# Side-chain replacements in a minibinder against an actinomycete carrier domain

The target was a carrier domain-containing protein from Actinomycetes.

Target sequence: MTMNGSQQVGTDVTATMIAALAQLLNRDAATIDANSRLFEDLGIDSTGVLELLMQLEAELDVEFDAETLEPNDFETVGALAAYVAKEAAA

Starting minibinder: SSVVKKEFRKLIKLMALARRGNLSAEERFKIIVEMVKSKKELVKHIKKGEYKDLYIEVKEVKEGNKTFYDIEIVDFNPPDGPPQTLRFRVLKKQ

Co-folded model of the target and the binder:
Amino acid sequence: MTMNGSQQVGTDVTATMIAALAQLLNRDAATIDANSRLFEDLGIDSTGVLELLMQLEAELDVEFDAETLEPNDFETVGALAAYVAKEAAA
Amino acid sequence: SSVVKKEFRKLIKLMALARRGNLSAEERFKIIVEMVKSKKELVKHIKKGEYKDLYIEVKEVKEGNKTFYDIEIVDFNPPDGPPQTLRFRVLKKQ
Repeated sequence: MTMNGSQQVGTDVTATMIAALAQLLNRDAATIDANSRLFEDLGIDSTGVLELLMQLEAELDVEFDAETLEPNDFETVGALAAYVAKEAAA
Repeated sequence: SSVVKKEFRKLIKLMALARRGNLSAEERFKIIVEMVKSKKELVKHIKKGEYKDLYIEVKEVKEGNKTFYDIEIVDFNPPDGPPQTLRFRVLKKQ
């Protein structure tokens, strides 16, 4: 069994993101998972993505670098969570 | 106008563009990147000091075991249109 703080960083980011998305979109967190597509499935717009990122910066004490963002980072909840976890670990 | 006021107005304009329908995936990505850059510059200048030509309020808010700064920015006199407001939260560092 290998549950530890490193695993928690990745898991905490996804859980934090789902909670933030549920709040921003006024929907049940149970309807959101890592495979949910941000735009196509959840219907978030670009302003909502900015709000999400601002909230995550605050909650995780991380500063995102716009130069490291890639289009694929915004495809799914899981993809964006992986980007955020990488920035938080740096 | 201060650097903070110019950056705030830039961010508001980008957010208005972001709300337009019919954006391609490429346009959407570019706007998001520009908004992230603009927000970063805005926060950077707010941390250095604010200028009187914008209303900026910072409140400490405790939720659970965390303390946040809730920041409200209001431009009461934009060049066109009604007053513009942006609210966001920053975690207070130890």

All structures and outcomes were computed, not measured, with each effect reflecting how a predictive model rated the interface.

## The second helix and the target's hydrophobic face

Round 1 changed the binder's isoleucine 32 to alanine, methionine 35 to threonine and lysine 93 to arginine. Ile32 had rested against target Ser46, Val49 and Phe74, Met35 against target Ser46 and Leu50, and Lys93 had grazed target Asp61. Predicted affinity decreased sharply relative to the parent, the best design so far. No reliable binding arrangement emerged, perhaps because shortening two neighbouring helix residues removed too much nonpolar surface.

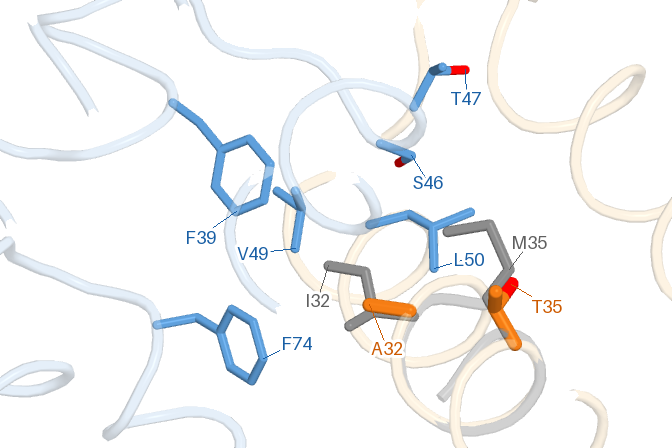
Isoleucine 32 to alanine and methionine 35 to threonine, with old side chains gray, new ones orange, and target residues including Ser46, Leu50 and Phe74 blue. Here and below, any dashes link polar atoms that lie close in one sampled model; a bond that most other predictions lack is treated as absent in the text.

Round 2 combined leucine 11 to phenylalanine, methionine 35 to histidine and lysine 40 to tyrosine. Leu11 had brushed target Leu50, which Met35 also covered, and Lys40 had leaned on target Glu63. The modelled interface deteriorated severely. The binder could not be placed with confidence, so crowding by the new rings remained only a possible explanation.

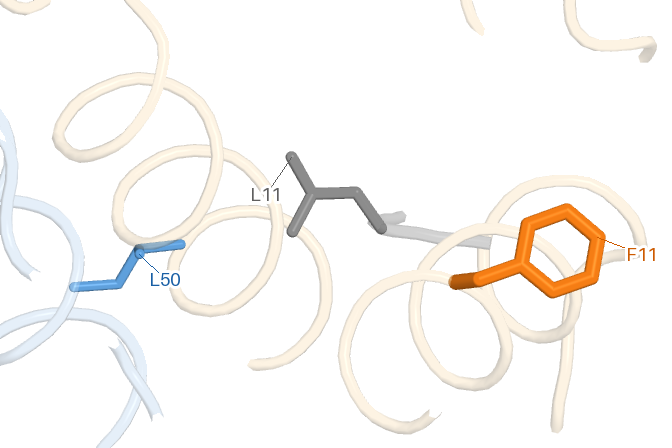
Leucine 11 to phenylalanine, overlaid on the parent complex, with target Leu50.

In round 3, methionine 35 to histidine accompanied lysine 39 to methionine and arginine 89 to tryptophan. One turn beyond Met35, Lys39 had touched target Met54 and formed a salt bridge with Glu57, while Arg89 had skimmed target Met54 and Ala58. Predicted affinity decreased. His35 retained only target Leu50, Met39 only target Met54, and Trp89 had no stable partner. Binder Lys40 left target Glu63 to take over the bridge, which apparently did not offset the losses.

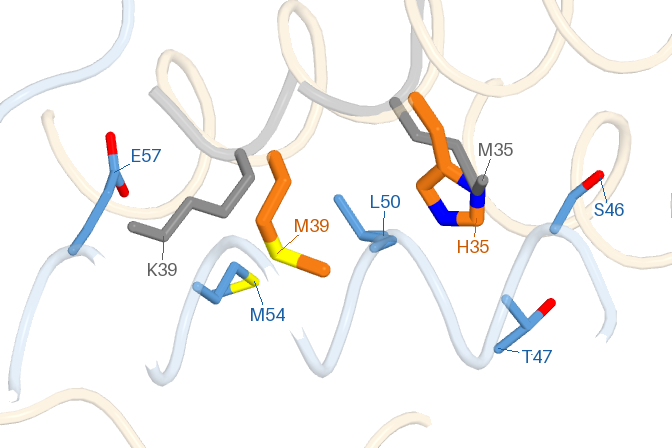
Methionine 35 to histidine and lysine 39 to methionine, with target Leu50, Met54 and Glu57.

Round 4 changed arginine 28 to tyrosine and valine 33 to serine, at positions that had met target Phe39 and Leu69, respectively. A large decrease in predicted affinity followed, leaving no dependable complex. A hydroxyl may have been a poor partner for leucine, although the tyrosine could equally have been responsible.

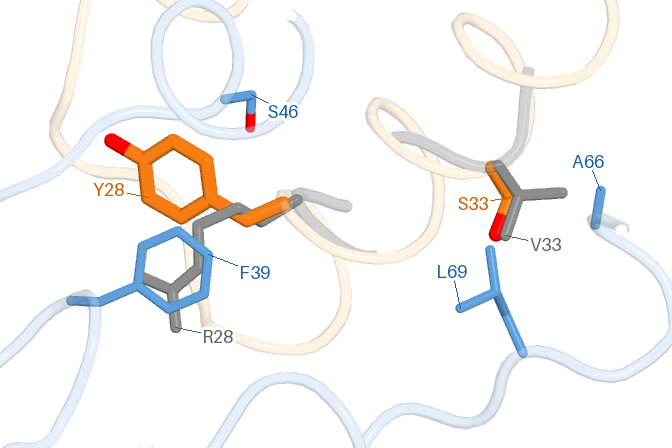
Arginine 28 to tyrosine and valine 33 to serine, with target Phe39 and Leu69.

Round 5 introduced arginine 28 to leucine, phenylalanine 29 to methionine and lysine 40 to leucine. Arg28 and Lys40 had contacted target Phe39 and Glu63, while Phe29 had lain across target Leu69, Glu70, Pro71 and Phe74. The modelled interface deteriorated greatly, and its geometry became uncertain. Added hydrophobicity was evidently insufficient, though no contact explained the loss.

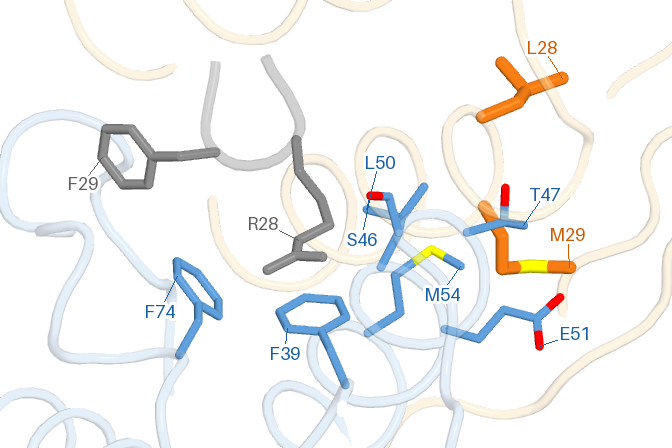
Phenylalanine 29 to methionine and arginine 28 to leucine, overlaid on the parent complex, with target Phe39, Leu50 and Phe74.

Round 6 paired methionine 35 to lysine with lysine 39 to arginine, altering the stretch that had faced target Ser46, Leu50, Met54 and Glu57. Predicted affinity decreased steeply, and no credible placement remained. The cost of burying a charge against target Leu50 was a plausible cause.

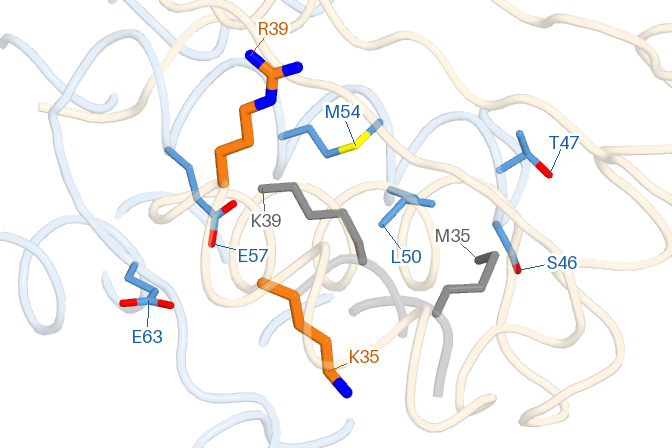
Methionine 35 to lysine and lysine 39 to arginine, overlaid on the parent complex, with target Leu50, Met54 and Glu57.

## The Ser46 region of the target and the binder's strands

Round 7 changed arginine 28 to glutamine and leucine 91 to isoleucine. Arg28 had rested on target Phe39, and Leu91, in the third strand, on target Ala58 and Asp61. Predicted affinity increased, and this variant became the parent. Both positions kept their partners, while Gln28 added a backbone hydrogen bond to target Ser46, against which binder Ile31 now also settled. A closer fit around that serine may have helped, but the replacements were not tested separately.

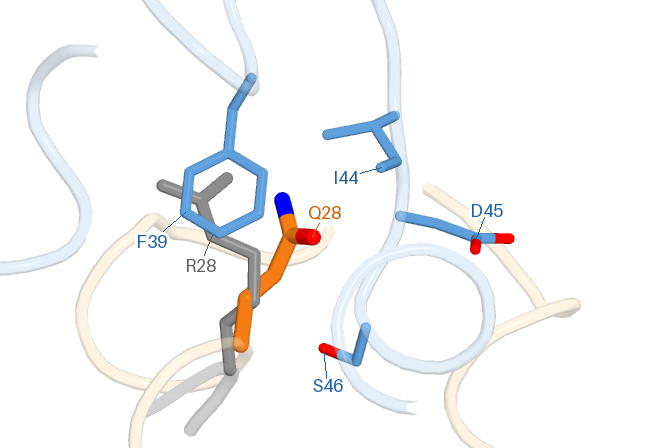
Arginine 28 to glutamine, with target Phe39, Asp45 and Ser46.

Round 8 brought methionine 35 to aspartate, lysine 39 to arginine and lysine 66 to arginine. Met35 had covered target Ser46, Thr47 and Leu50, Lys39 had bridged to target Glu57, and Lys66 had hydrogen-bonded to the backbone of target Glu59. The modelled interface deteriorated markedly. Asp35, Arg39 and Arg66 merely touched target Leu50, Met54 and Glu59, respectively, and binder Gln28 lost its hydrogen bond. A carboxylate beside leucine probably compounded the loss of polar links.

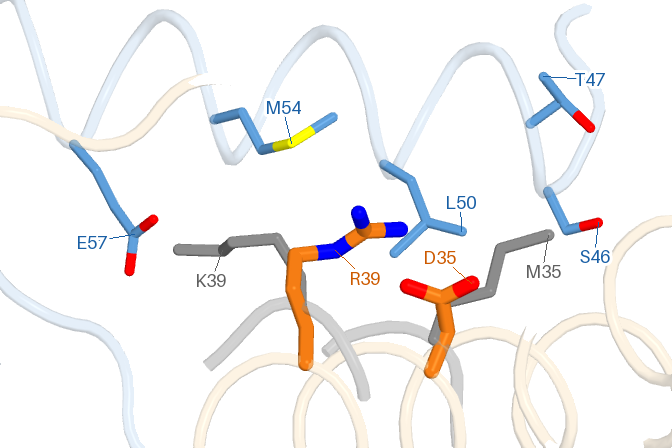
Methionine 35 to aspartate and lysine 39 to arginine, with target Ser46, Leu50 and Glu57.

Round 9 changed alanine 18 to leucine, glutamine 28 to tyrosine and isoleucine 31 to methionine. Ala18 had lain at the fringe of target Asp45, Ser46 and Thr47, and both Gln28 and Ile31 had engaged that serine. Predicted affinity decreased greatly. With no trustworthy complex to inspect, overfilling of this region could only be inferred.

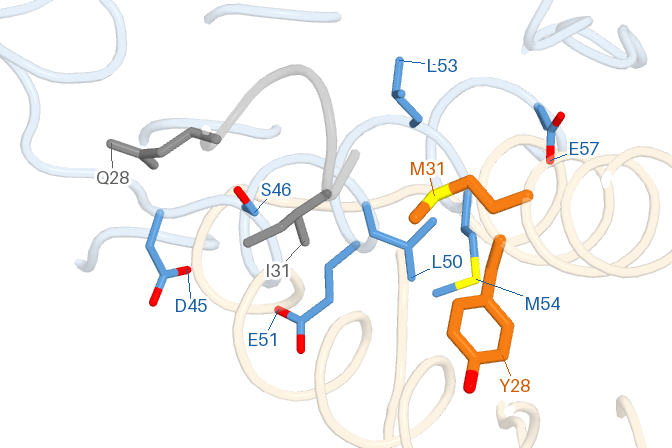
Glutamine 28 to tyrosine and isoleucine 31 to methionine, overlaid on the parent complex, with target Ser46, Leu50 and Met54.

The replacements of round 10 lay in the strands: lysine 66 to serine, arginine 89 to lysine and isoleucine 91 to valine. Lys66 had bonded to target Glu59, Arg89 had grazed target Met54 and Ala58, and Ile91 had covered target Ala58 and Asp61. The modelled interface deteriorated. Lys89 settled on target Ala58, but Val91 kept only target Asp61, which Ser66 scarcely reached. The shorter side chains at 66 and 91 probably could not span their former distances.

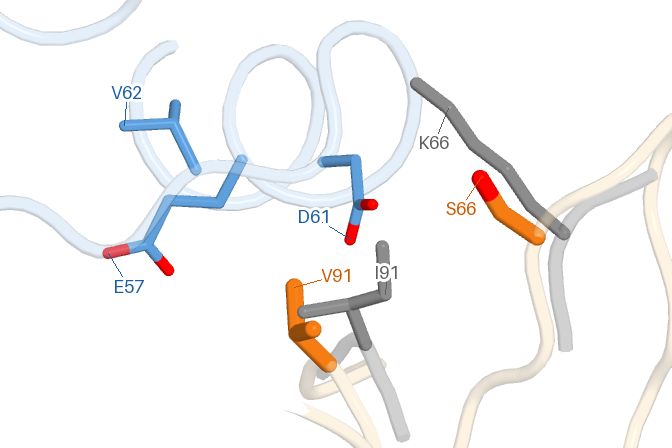
Isoleucine 91 to valine and lysine 66 to serine, with the parent overlaid on the variant complex beside target Glu57, Asp61 and Val62.

Round 11 combined glutamine 28 to histidine, lysine 93 to tyrosine and glutamine 94 to asparagine. Gln28 had engaged target Phe39 and Ser46, Lys93 had brushed target Asp61, and Gln94 had lacked a regular partner. Predicted affinity was essentially unchanged, and the parent was retained. His28 preserved the glutamine's contacts and added a hydrogen bond to target Ser46, suggesting a workable substitute. Tyr93 made no lasting contact, and Asn94 only skimmed target Asp61 and Val62.

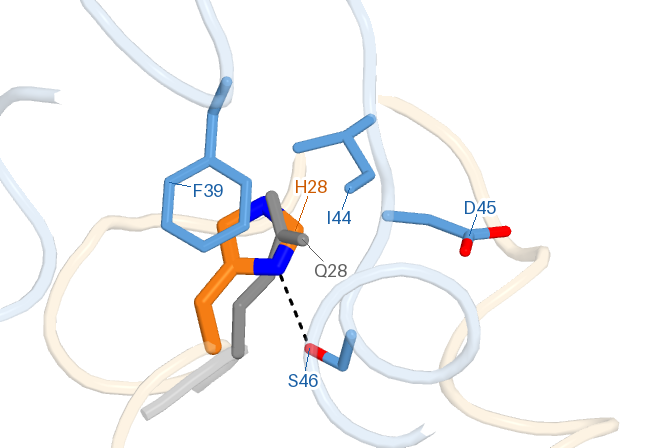
Glutamine 28 to histidine, with target Phe39 and Ser46.

## The patches around target Phe74 and Leu50

Round 12 changed methionine 15 to threonine and phenylalanine 29 to aspartate. Met15, in the first helix, had touched target Thr47, and Phe29 had spanned the target patch from Leu69 to Phe74. The modelled interface deteriorated drastically, with no convincing arrangement of the chains. Aspartate probably suited neither the nonpolar patch nor nearby target Glu70.

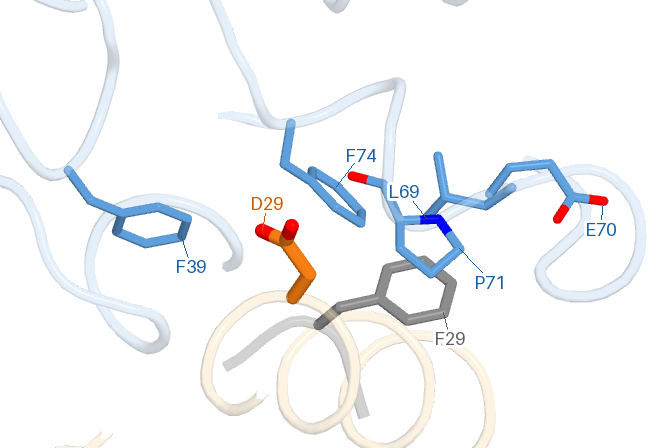
Phenylalanine 29 to aspartate, with target Leu69, Glu70, Pro71 and Phe74.

Round 13 joined isoleucine 31 to leucine, methionine 35 to lysine and isoleucine 91 to valine. Ile31 and Met35 had shared target Ser46, while Ile91 had met target Ala58 and Asp61. Predicted affinity decreased sharply, and the binder's position was unresolved. As in round 6, a charge at position 35 was a likely but unproven contributor.

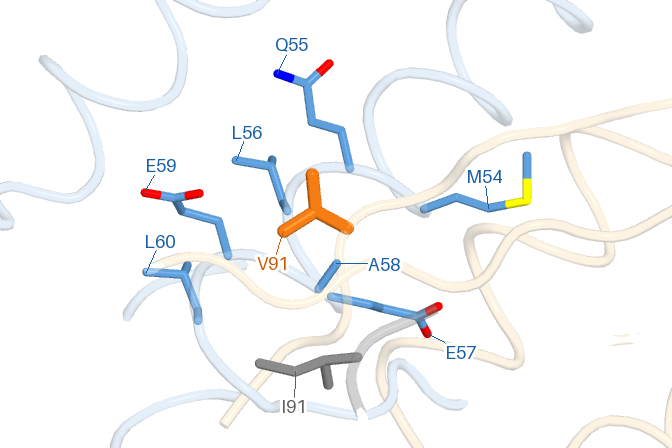
Isoleucine 91 to valine, overlaid on the parent complex, with target Glu57, Ala58 and Glu59.

Round 14 changed phenylalanine 29 to alanine and methionine 35 to threonine, shortening the residues that had covered the target's Phe74 and Leu50 patches. The modelled interface held roughly steady, and the parent stayed. Ala29 kept target Pro71 and Phe74, and Thr35 kept target Leu50. Binder Gln28, Ile32 and Val33 gained contacts with target Asp45, Leu50 and Leu69, respectively, while contacts with target Ser46 and Met54 were lost. Repacking may therefore have compensated for the smaller side chains.

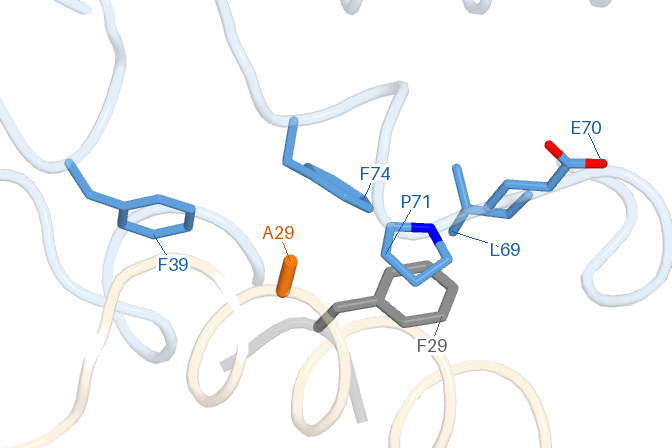
Phenylalanine 29 to alanine, with target Leu69, Pro71 and Phe74.

## The target's acidic edge

Round 15 introduced lysine 37 to arginine, lysine 93 to arginine and glutamine 94 to lysine. Lys37 had rested on target Ala66, Lys93 had grazed target Asp61, and Gln94 had been free. Predicted affinity stayed about the same, so nothing was carried forward. Arg37 formed a salt bridge with target Glu67, Arg93 bridged to target Asp61 and bonded to the Val62 backbone, and Lys94 remained free. Such exposed pairs may have gained little over their interactions with water.

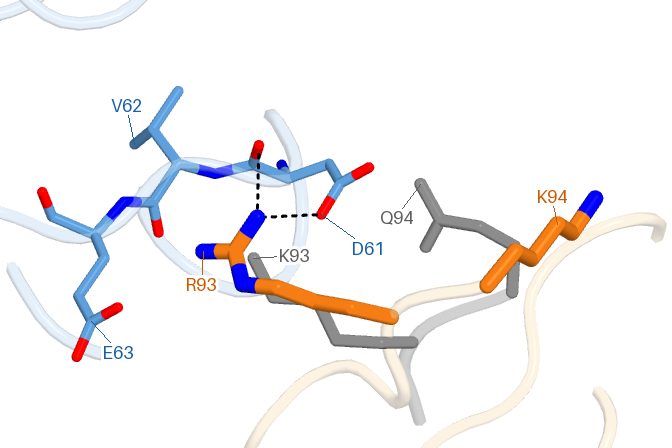
Lysine 93 to arginine and glutamine 94 to lysine, with target Asp61, Val62 and Glu63.

Round 16 changed lysine 66 to histidine, phenylalanine 68 to leucine and lysine 93 to glycine. The old residues had, in order, bonded to the target's Glu59 backbone, covered its Ala58 and brushed its Asp61. Predicted affinity decreased. Leu68 kept target Ala58, but His66 lay against target Asp61 without the hydrogen bond, and Gly93 had no steady contact. As in round 10, losing the lysine's reach at position 66 may have mattered.

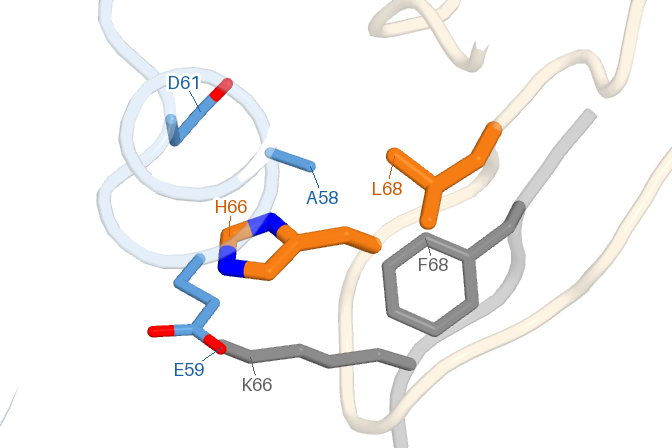
Lysine 66 to histidine and phenylalanine 68 to leucine, with target Ala58, Glu59 and Asp61.

Round 17 combined lysine 39 to histidine, phenylalanine 68 to leucine and arginine 89 to lysine. Lys39 had engaged target Met54 and Glu57, Phe68 had covered target Ala58, and Arg89 had skimmed the same helix. The modelled interface improved, and all three replacements entered the parent. His39 kept target Met54 without the salt bridge, Leu68 and Lys89 reproduced the earlier contacts, and binder Lys40 gained a hydrogen bond to the backbone of target Phe64. Reorganisation around positions 39 and 40 was a plausible cause, although histidine's contribution was not isolated.

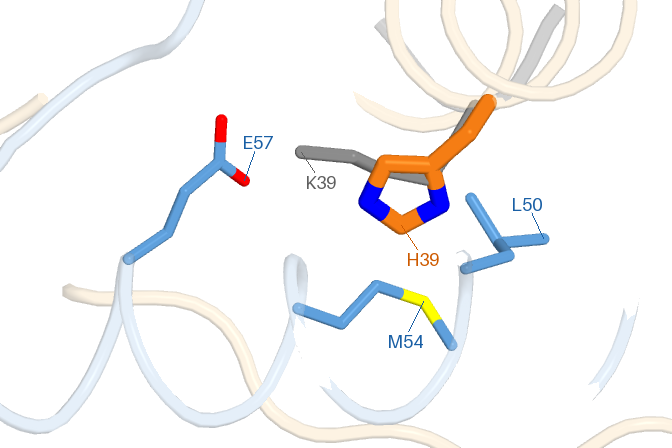
Lysine 39 to histidine, with target Leu50, Met54 and Glu57.

## The binder's second helix and third strand

Round 18 paired methionine 35 to threonine with isoleucine 91 to leucine. Met35 had covered target Ser46, Thr47 and Leu50, whereas Ile91 now only grazed target Ala58 and Asp61. A large decrease in predicted affinity resulted. Leu91 settled on target Ala58, but Thr35 reached only target Leu50, and binder Gln28 and Ile31 lost their links to target Ser46. Similar losses had been tolerated in round 14, perhaps through helix repacking that was absent here.

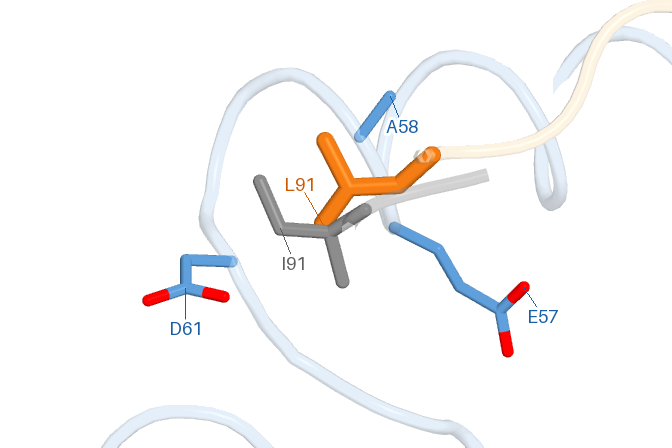
Isoleucine 91 to leucine, with target Glu57, Ala58 and Asp61.

Round 19 changed alanine 25 to proline, isoleucine 32 to threonine and isoleucine 91 to leucine. Ala25 had brushed target Phe39, Ile32 had sat among target Phe39, Ser46, Val49 and Phe74, and Ile91 had grazed target Ala58 and Asp61. Predicted affinity increased, and the replacements were kept. Pro25 met target Glu40, Leu91 rested on target Ala58 and Asp61, and Thr32 hydrogen-bonded to target Ser46 while retaining Val49 and Phe74. Threonine's hydroxyl and methyl groups plausibly matched this mixed site, and proline may have steadied the start of the helix, but no replacement could be credited alone.

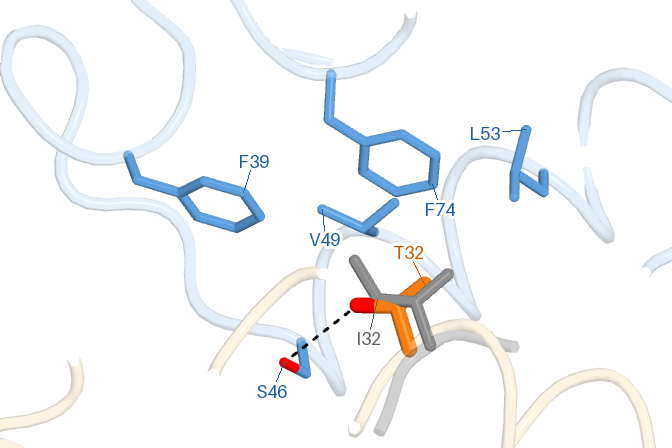
Isoleucine 32 to threonine, with target Ser46, Val49 and Phe74.

## The interface as a whole

Round 19 gave the best design, with a predicted affinity far above that of the start. It carried Pro25, Gln28, Thr32, His39, Leu68 and Lys89, with position 91 restored to leucine.

Final sequence: SSVVKKEFRKLIKLMALARRGNLSPEEQFKITVEMVKSHKELVKHIKKGEYKDLYIEVKEVKEGNKTLYDIEIVDFNPPDGPPQTLRFKVLKKQ

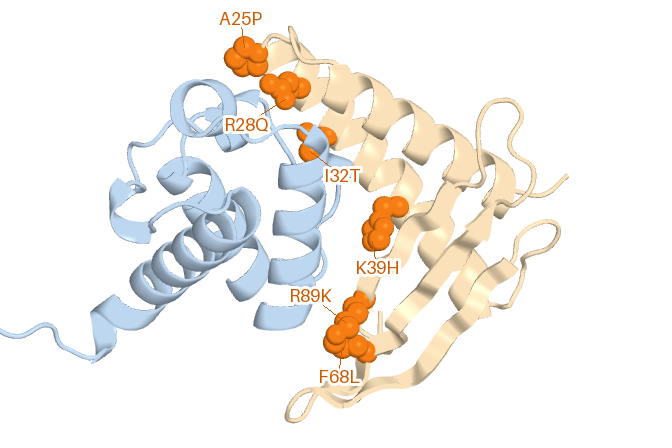
The final complex, with the target pale blue, the binder pale orange and side chains differing from the start as orange spheres.

The predictions favored an interface carried by the binder's second helix, although every preference was inferred from combined replacements. Nonpolar Phe29, Val33, Met35 and Val36 covered target Phe74, Leu69, Leu50 and Ala66, respectively. Target Ser46 was best served by hydrogen-bonding partners, with glutamine or histidine at binder position 28 and threonine at 32. Further along, His39 lay on target Leu50 and Met54, while Lys40 engaged target Glu57 and the Phe64 backbone. On the strands, the models favored a long donor, Lys66, for the target's Glu59 backbone, and nonpolar Phe88 and Leu91 against target Met54 and Ala58.

The predictions disfavored variants with a charge at binder position 29 or 35, tyrosine at 28, serine at 33, shorter residues at 66 or valine at 91. Replacing Met35 was tolerated only alongside alanine at 29, and extra salt bridges at the rim brought no evident increase in predicted affinity.